# Antibody side chains on a helical face of a universal stress protein

A protein surface that mixes charged and greasy side chains poses a double problem: a binder must cover the hydrocarbon without stranding the charges beside it. The largely helical site considered here, on a universal stress protein from *Streptococcus halichoeri*, sets aromatic and aliphatic residues among carboxylates, amides and basic groups. Binding effects are inferred from computed models of the complex, so neither structures nor outcomes are measured.

Target sequence: MTQHYQRIMVAIDGSYESELAVEKAINVALRNQACLLLTHIIDVHAYQNEGGAVSDYVFDRQEQESADVLAYFENQAKLKGLTNIKKIIEIGNPKTLLAKDIPLKEEVDLIMVGATGLNTFERLIIGSTSEYLLRHAKVDMLVVRDKTKTI

Starting antibody Fv: VH: QVQLVESGPALVKPTQTLTLTCSFSGFSLDTFIEELSWIRQPPGKALEWLALINYDDNKAYSSSLKTRLTISKDTSKSQVVLTMTNMDPVDTATYYCARGKFAPGRGGWYIDLWGRGTLVTVSS VL: QPVLTQPPSASGTPGQRVTISCSGSSSDVGIYGSSWYQQVPGTAPKLLIYGGDIRHSGVPDRFSGSKSATSASLAISGLQSEDEADYYCAALDYSGPNFVVFGGGTKLTVL

Residues are numbered sequentially along each chain, not by an antibody convention. Each variant is made from, and compared with, the best design so far.

## CDR-L3, CDR-H1 and CDR-H3 along the helices

Threonine in place of heavy-chain Arg106, with valine in place of light-chain Tyr94, is predicted to be severely damaging. Tyr94 originally hydrogen-bonds to the backbone of target Asp68 and rests against Ala71, while Arg106 grazes target Glu65. Valine lacks the hydroxyl and threonine the charge, but the variant has no reliable docked structure, and either change could be responsible.

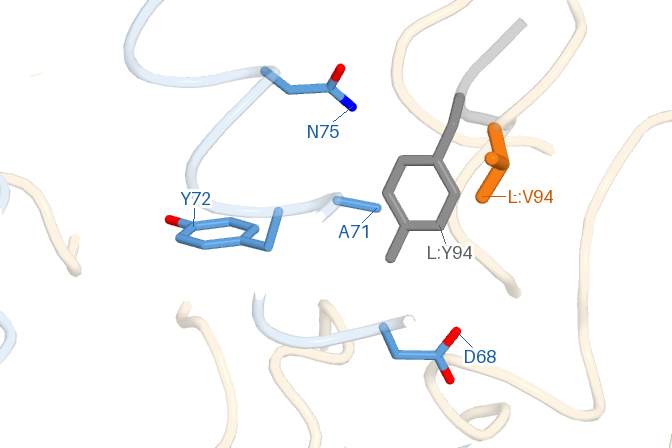
Valine in place of light-chain Tyr94, overlaid on the earlier pose near target Asp68, Ala71, Tyr72 and Asn75, with the old side chain gray, the new one orange and target residues blue. In every panel, a dashed line is a polar contact in that particular model; some don't hold up in repeat predictions, and the text doesn't count them.

Methionine in place of heavy-chain Phe32, with threonine in place of heavy-chain Ile33, is computed to be favorable. Phe32 lies against target Val22, Glu23, Ile26, Phe73 and Gln76. Methionine keeps to the last three of Glu23, Phe73 and Gln76 and forms a backbone hydrogen bond to target Tyr72, while Thr33 preserves the contact with target Glu19. A flexible chain may settle more easily here, and a hydroxyl may suit the acidic neighbor, though the effects cannot be separated. Both substitutions are carried forward.

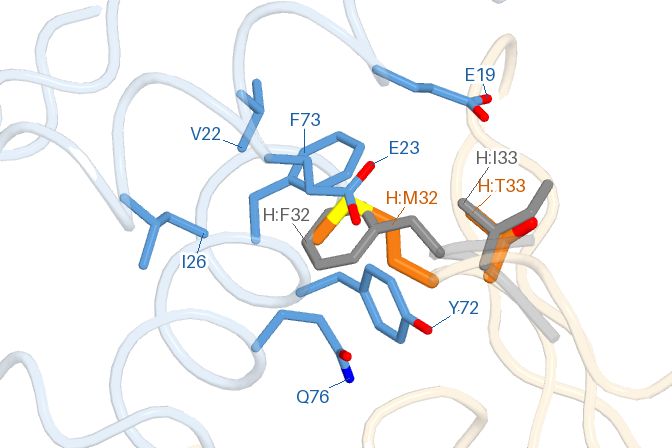
Methionine and threonine in place of heavy-chain Phe32 and Ile33, with target Glu19, Val22, Glu23, Ile26, Tyr72, Phe73 and Gln76.

With alanine in place of heavy-chain Gly108, predicted binding is stronger. The contacts do not explain this: the glycine's backbone hydrogen bond to target Asp68 disappears, as does a salt bridge between heavy-chain Arg106 and target Glu65. Alanine restricts the backbone and might steady CDR-H3. It joins the best design so far.

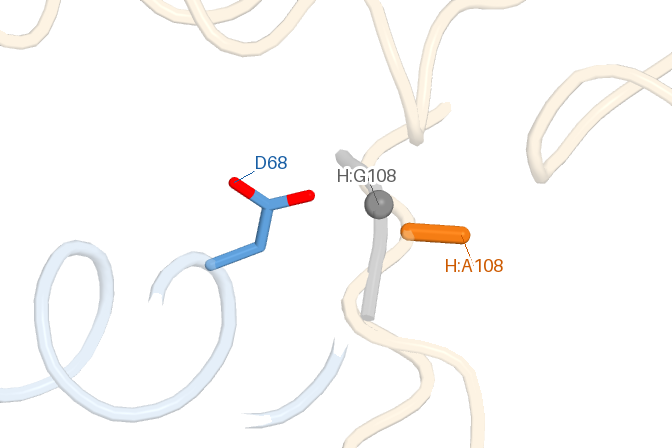
Alanine in place of heavy-chain Gly108, with target Asp68.

Isoleucine in place of heavy-chain Met32 underperforms badly in silico. Methionine now touches target Val22 as well as Glu23, Phe73 and Gln76, whereas the variant cannot be placed with confidence. Branching close to the backbone may fit this patch less well than an unbranched chain.

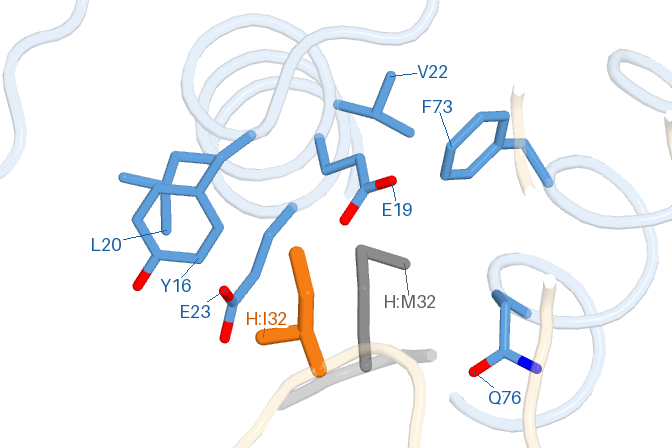
Isoleucine in place of heavy-chain Met32, among target Glu19, Val22, Glu23, Phe73 and Gln76.

When isoleucine in place of heavy-chain Met32 is combined with glutamine in place of heavy-chain Glu35 and leucine in place of light-chain Phe99, the predicted effect is strongly negative. Beforehand, Glu35 only brushes target Tyr72, and Phe99 leans on target Asn75. No dependable pose emerges. Since Ile32 alone behaves similarly, little can be concluded about its companions.

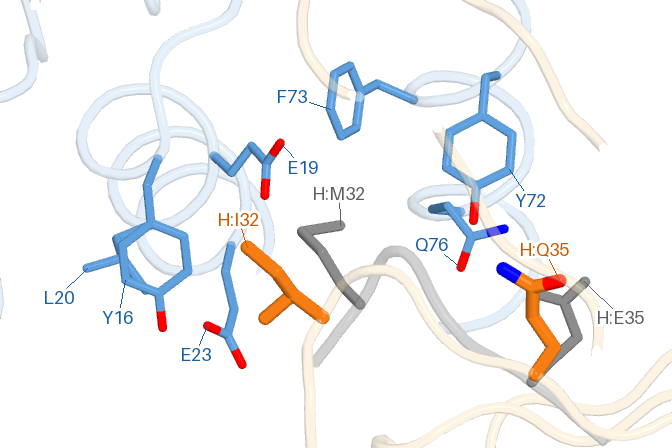
Isoleucine and glutamine in place of heavy-chain Met32 and Glu35, overlaid on the earlier pose near target Glu23, Tyr72, Phe73 and Gln76.

## CDR-H2 beside target Leu79 and Lys80

Alanine in place of heavy-chain Asn58, with isoleucine in place of light-chain Ser34, is computed to be highly unfavorable. Asparagine reaches target Leu79 and Lys80, but alanine reaches only Leu79, and a new hydrogen bond from heavy-chain Asn54 to target Gln76 evidently does not compensate. Neither residue at light-chain position 34 makes lasting target contact, so any effect there is probably indirect.

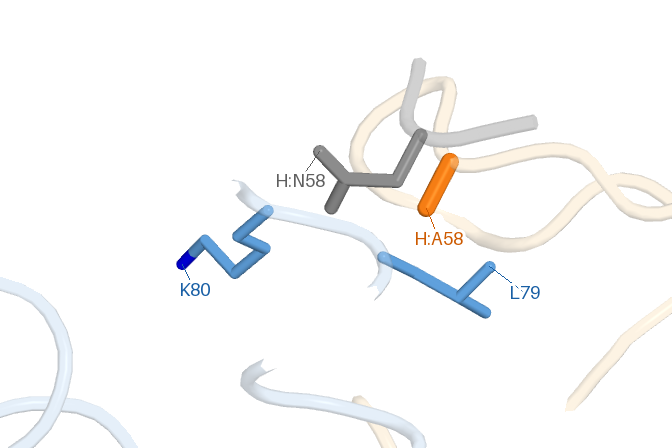
Alanine in place of heavy-chain Asn58, with target Leu79 and Lys80.

Predicted binding is weaker with isoleucine in place of heavy-chain Met32 and alanine in place of both heavy-chain Asn58 and light-chain His56. Here Ile32 does dock, keeping most of methionine's contacts but losing target Val22. Ala58 again falls short of target Lys80, and heavy-chain Tyr55 loses its hydrogen bonds to target Glu23 and Lys80. Light-chain position 56 stays clear of the target. The penalty is smaller than for Ile32 alone, so these effects do not simply add.

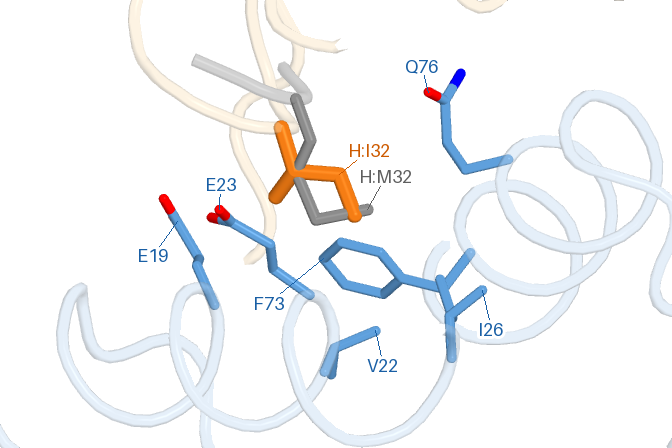
Isoleucine in place of heavy-chain Met32, with target Glu19, Val22, Glu23, Ile26, Phe73 and Gln76.

## CDR-H3 beside target Gly14

Isoleucine in place of both heavy-chain Leu36 and Pro104, with leucine in place of light-chain Phe99, underperforms in silico. Ile104 adds target Val69 to proline's contacts with Gly14 and Phe73, Leu99 still meets target Asn75, and position 36 has no persistent target contact. Elsewhere, backbone hydrogen bonds form to target Glu19, but heavy-chain Met32 leaves target Val22 and heavy-chain Tyr55 loses its bond to target Lys80. Those losses may outweigh the gains.

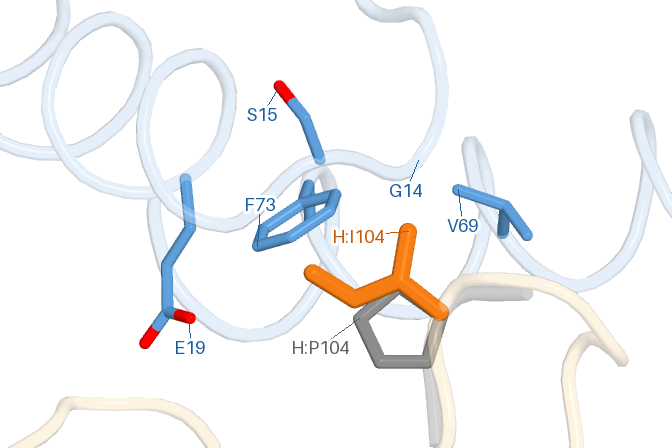
Isoleucine in place of heavy-chain Pro104, near target Gly14, Glu19, Val69 and Phe73.

Isoleucine in place of heavy-chain Pro104, on its own, is predicted to be tolerated, with essentially no change. It touches target Glu19 and Val69 as well as Gly14 and Phe73, and the backbones of heavy-chain Met32 and Thr33 bond to Glu19. Losing proline's rigidity may offset the extra contact. This suggests that the preceding penalty involves Ile36 or Leu99. The best design so far keeps its proline.

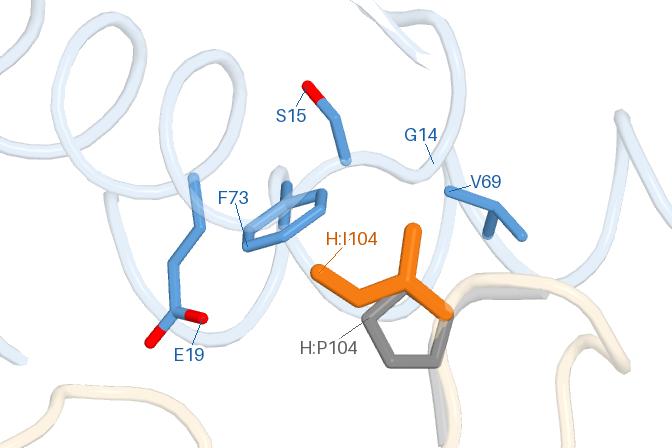
Isoleucine alone in place of heavy-chain Pro104, near target Gly14, Ser15, Glu19, Val69 and Phe73.

## CDR-H2 and neighboring loops

Proline in place of heavy-chain Asp56, serine in place of heavy-chain Asn58 and phenylalanine in place of light-chain Leu92 together make predicted binding much weaker. Proline cannot supply aspartate's salt bridge to target Lys80, serine shortens the side chain beside target Leu79, and phenylalanine adds bulk where leucine meets target Tyr72. With the modelled placement uncertain, each remains only a possible cause.

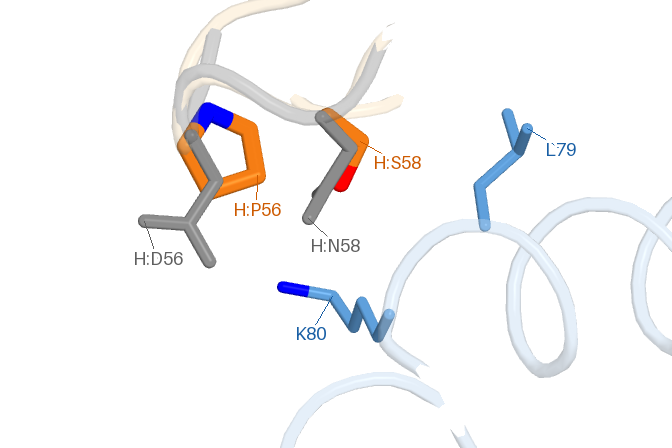
Proline and serine in place of heavy-chain Asp56 and Asn58, overlaid on the earlier pose near target Leu79 and Lys80.

In the heavy chain, arginine in place of Lys59, leucine in place of Ala60 and tryptophan in place of Gly105 are jointly predicted to be very damaging. Lys59 and Ala60 only skim target Leu79, and Gly105 skims target Glu65. All the replacements are larger, so crowding is plausible, but there is no trustworthy complex to show it.

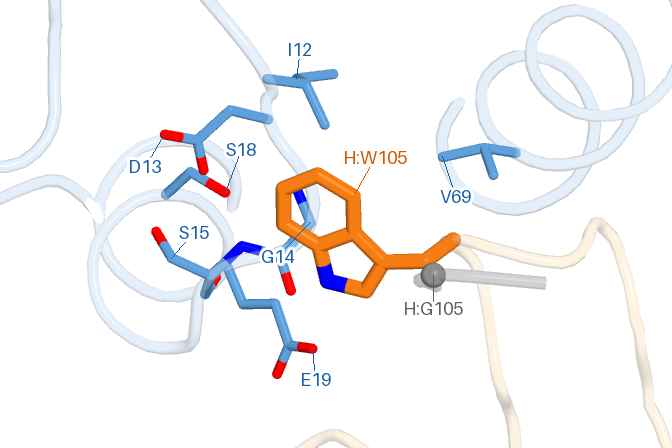
Tryptophan in place of heavy-chain Gly105, overlaid on the earlier pose near target Ile12, Gly14, Glu19 and Val69.

For glycine in place of heavy-chain Asn54, tyrosine in place of heavy-chain Gly105 and leucine in place of light-chain Gly33, the predicted effect is sharply negative. The original residues lightly touch target Gln76, Glu65 and Asp68, respectively, and the variant's position is unresolved. Glycine may provide necessary clearance or backbone freedom, although no substitution is isolated.

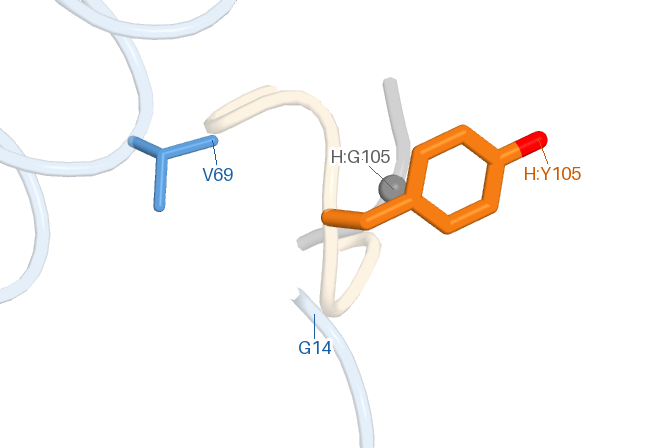
Tyrosine in place of heavy-chain Gly105, overlaid on the earlier pose near target Gly14 and Val69.

## CDR-L1 and the heavy-chain loops

Threonine in place of heavy-chain Glu34, isoleucine in place of heavy-chain Pro104 and glycine in place of light-chain Ile31 are together predicted to be advantageous. Thr34 gives up a marginal contact with target Tyr72, while Gly31 comes just within reach of target Asp68. Ile104 repeats its broader contacts, the backbone bonds to target Glu19 return, and heavy-chain Arg106 regains its salt bridge to target Glu65. Light-chain Tyr32 leaves target Arg61 and Gln64, and heavy-chain Asn58 leaves target Lys80.

Because Ile104 alone is neutral, the gain probably needs one or both of the other substitutions. Removing a carboxylate near an acidic face, or letting CDR-L1 rearrange, could help. All three are carried forward.

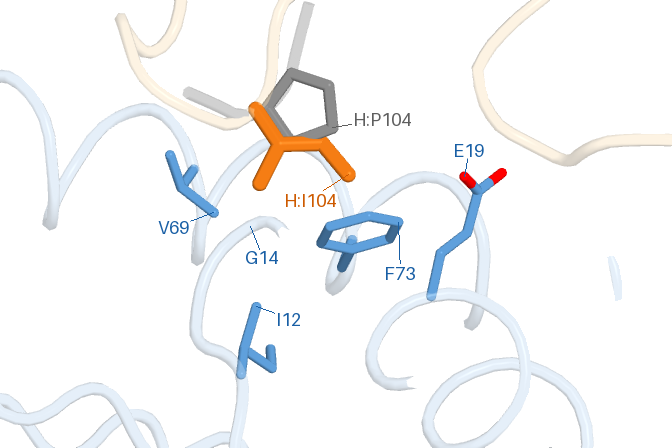
Isoleucine in place of heavy-chain Pro104, with target Ile12, Gly14, Glu19, Val69 and Phe73.

Glutamate in place of light-chain Gly31 is computed to be very unfavorable. The glycine sits close to target Asp68, so a carboxylate may be repelled, or the loop may need glycine's flexibility. The model gives no firm pose that could distinguish these explanations.

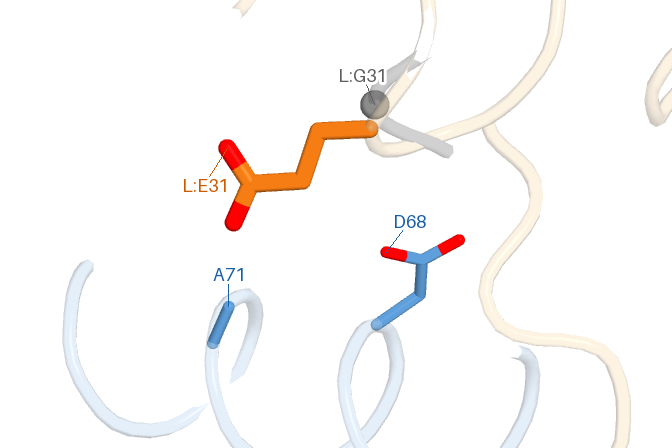
Glutamate in place of light-chain Gly31, overlaid on the earlier pose near target Asp68 and Ala71.

With valine in place of heavy-chain Thr31, threonine in place of heavy-chain Tyr55 and tyrosine in place of light-chain Gly33, predicted binding is far weaker. Thr31 lies at the fringe of target Tyr16 and Glu19, Tyr55 hydrogen-bonds to target Glu23 and Lys80, and Gly33 borders target Asp68. Threonine is probably too short to replace Tyr55's bonds, and a ring could crowd Asp68, but the variant's docking is too uncertain to tell.

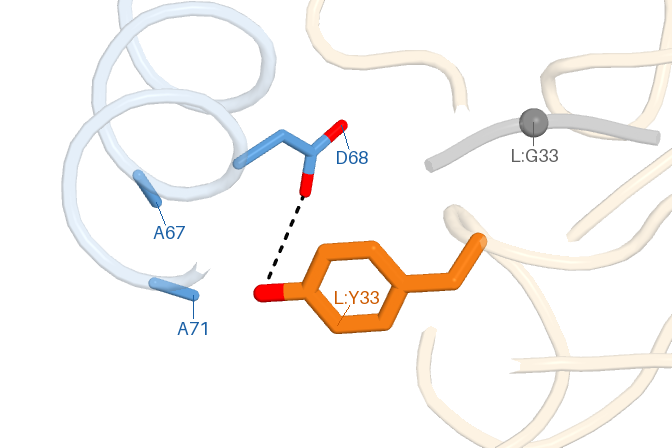
Tyrosine in place of light-chain Gly33, with target Ala67, Asp68 and Ala71.

## The whole interface

The best design overall carries heavy-chain Met32, Thr33, Thr34, Ile104 and Ala108, and light-chain Gly31. It far outperforms the starting antibody in silico, and its interface is modelled with confidence.

Final Fv: VH: QVQLVESGPALVKPTQTLTLTCSFSGFSLDTMTTELSWIRQPPGKALEWLALINYDDNKAYSSSLKTRLTISKDTSKSQVVLTMTNMDPVDTATYYCARGKFAIGRGAWYIDLWGRGTLVTVSS VL: QPVLTQPPSASGTPGQRVTISCSGSSSDVGGYGSSWYQQVPGTAPKLLIYGGDIRHSGVPDRFSGSKSATSASLAISGLQSEDEADYYCAALDYSGPNFVVFGGGTKLTVL

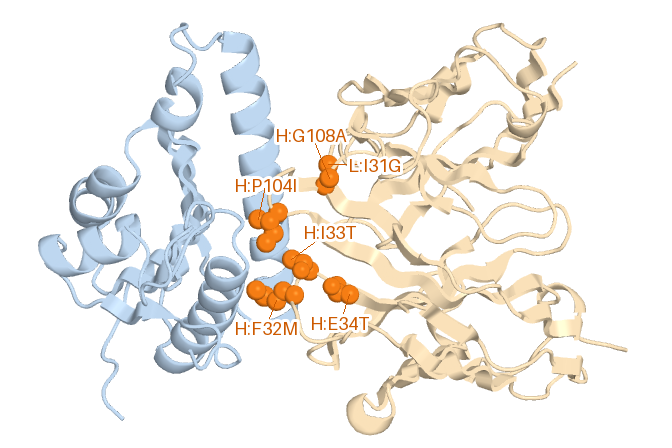
The final complex, with the target pale blue, the binder pale orange and side chains that differ from the start as orange spheres.

At the center, the predictions favor flexible, unbranched methionine at heavy-chain position 32, against target Val22, Glu23, Phe73 and Gln76, with a small hydroxyl side chain at position 33 bonding to target Glu19. Hydrophobic heavy-chain Phe102 and Ile104 cover target Val69, although proline does about as well at 104 when compared alone. Target Tyr72 is surrounded by Phe102 and light-chain Tyr32, Leu92 and Tyr94, with the tyrosines also bonding to target Asn75 and Gln76.

At the rim, the favored model pairs polar and charged groups. Heavy-chain Tyr55 bridges target Glu23 and Lys80, heavy-chain Asn58 bonds to the backbone of target Leu79, and heavy-chain Asp56 and Arg106 pair with target Lys80 and Glu65. Light-chain Asp53 meets target Arg61. These roles rest on modelled contacts and combined substitutions rather than isolated tests.

The predictions also favor alanine at heavy-chain 108 and glycine at light-chain 31. They argue most directly against isoleucine at heavy-chain 32 and glutamate at light-chain 31. More tentatively, they discourage shortening heavy-chain Tyr55, Asn58 or light-chain Tyr94, and adding bulk at heavy-chain Gly105 or light-chain Gly33.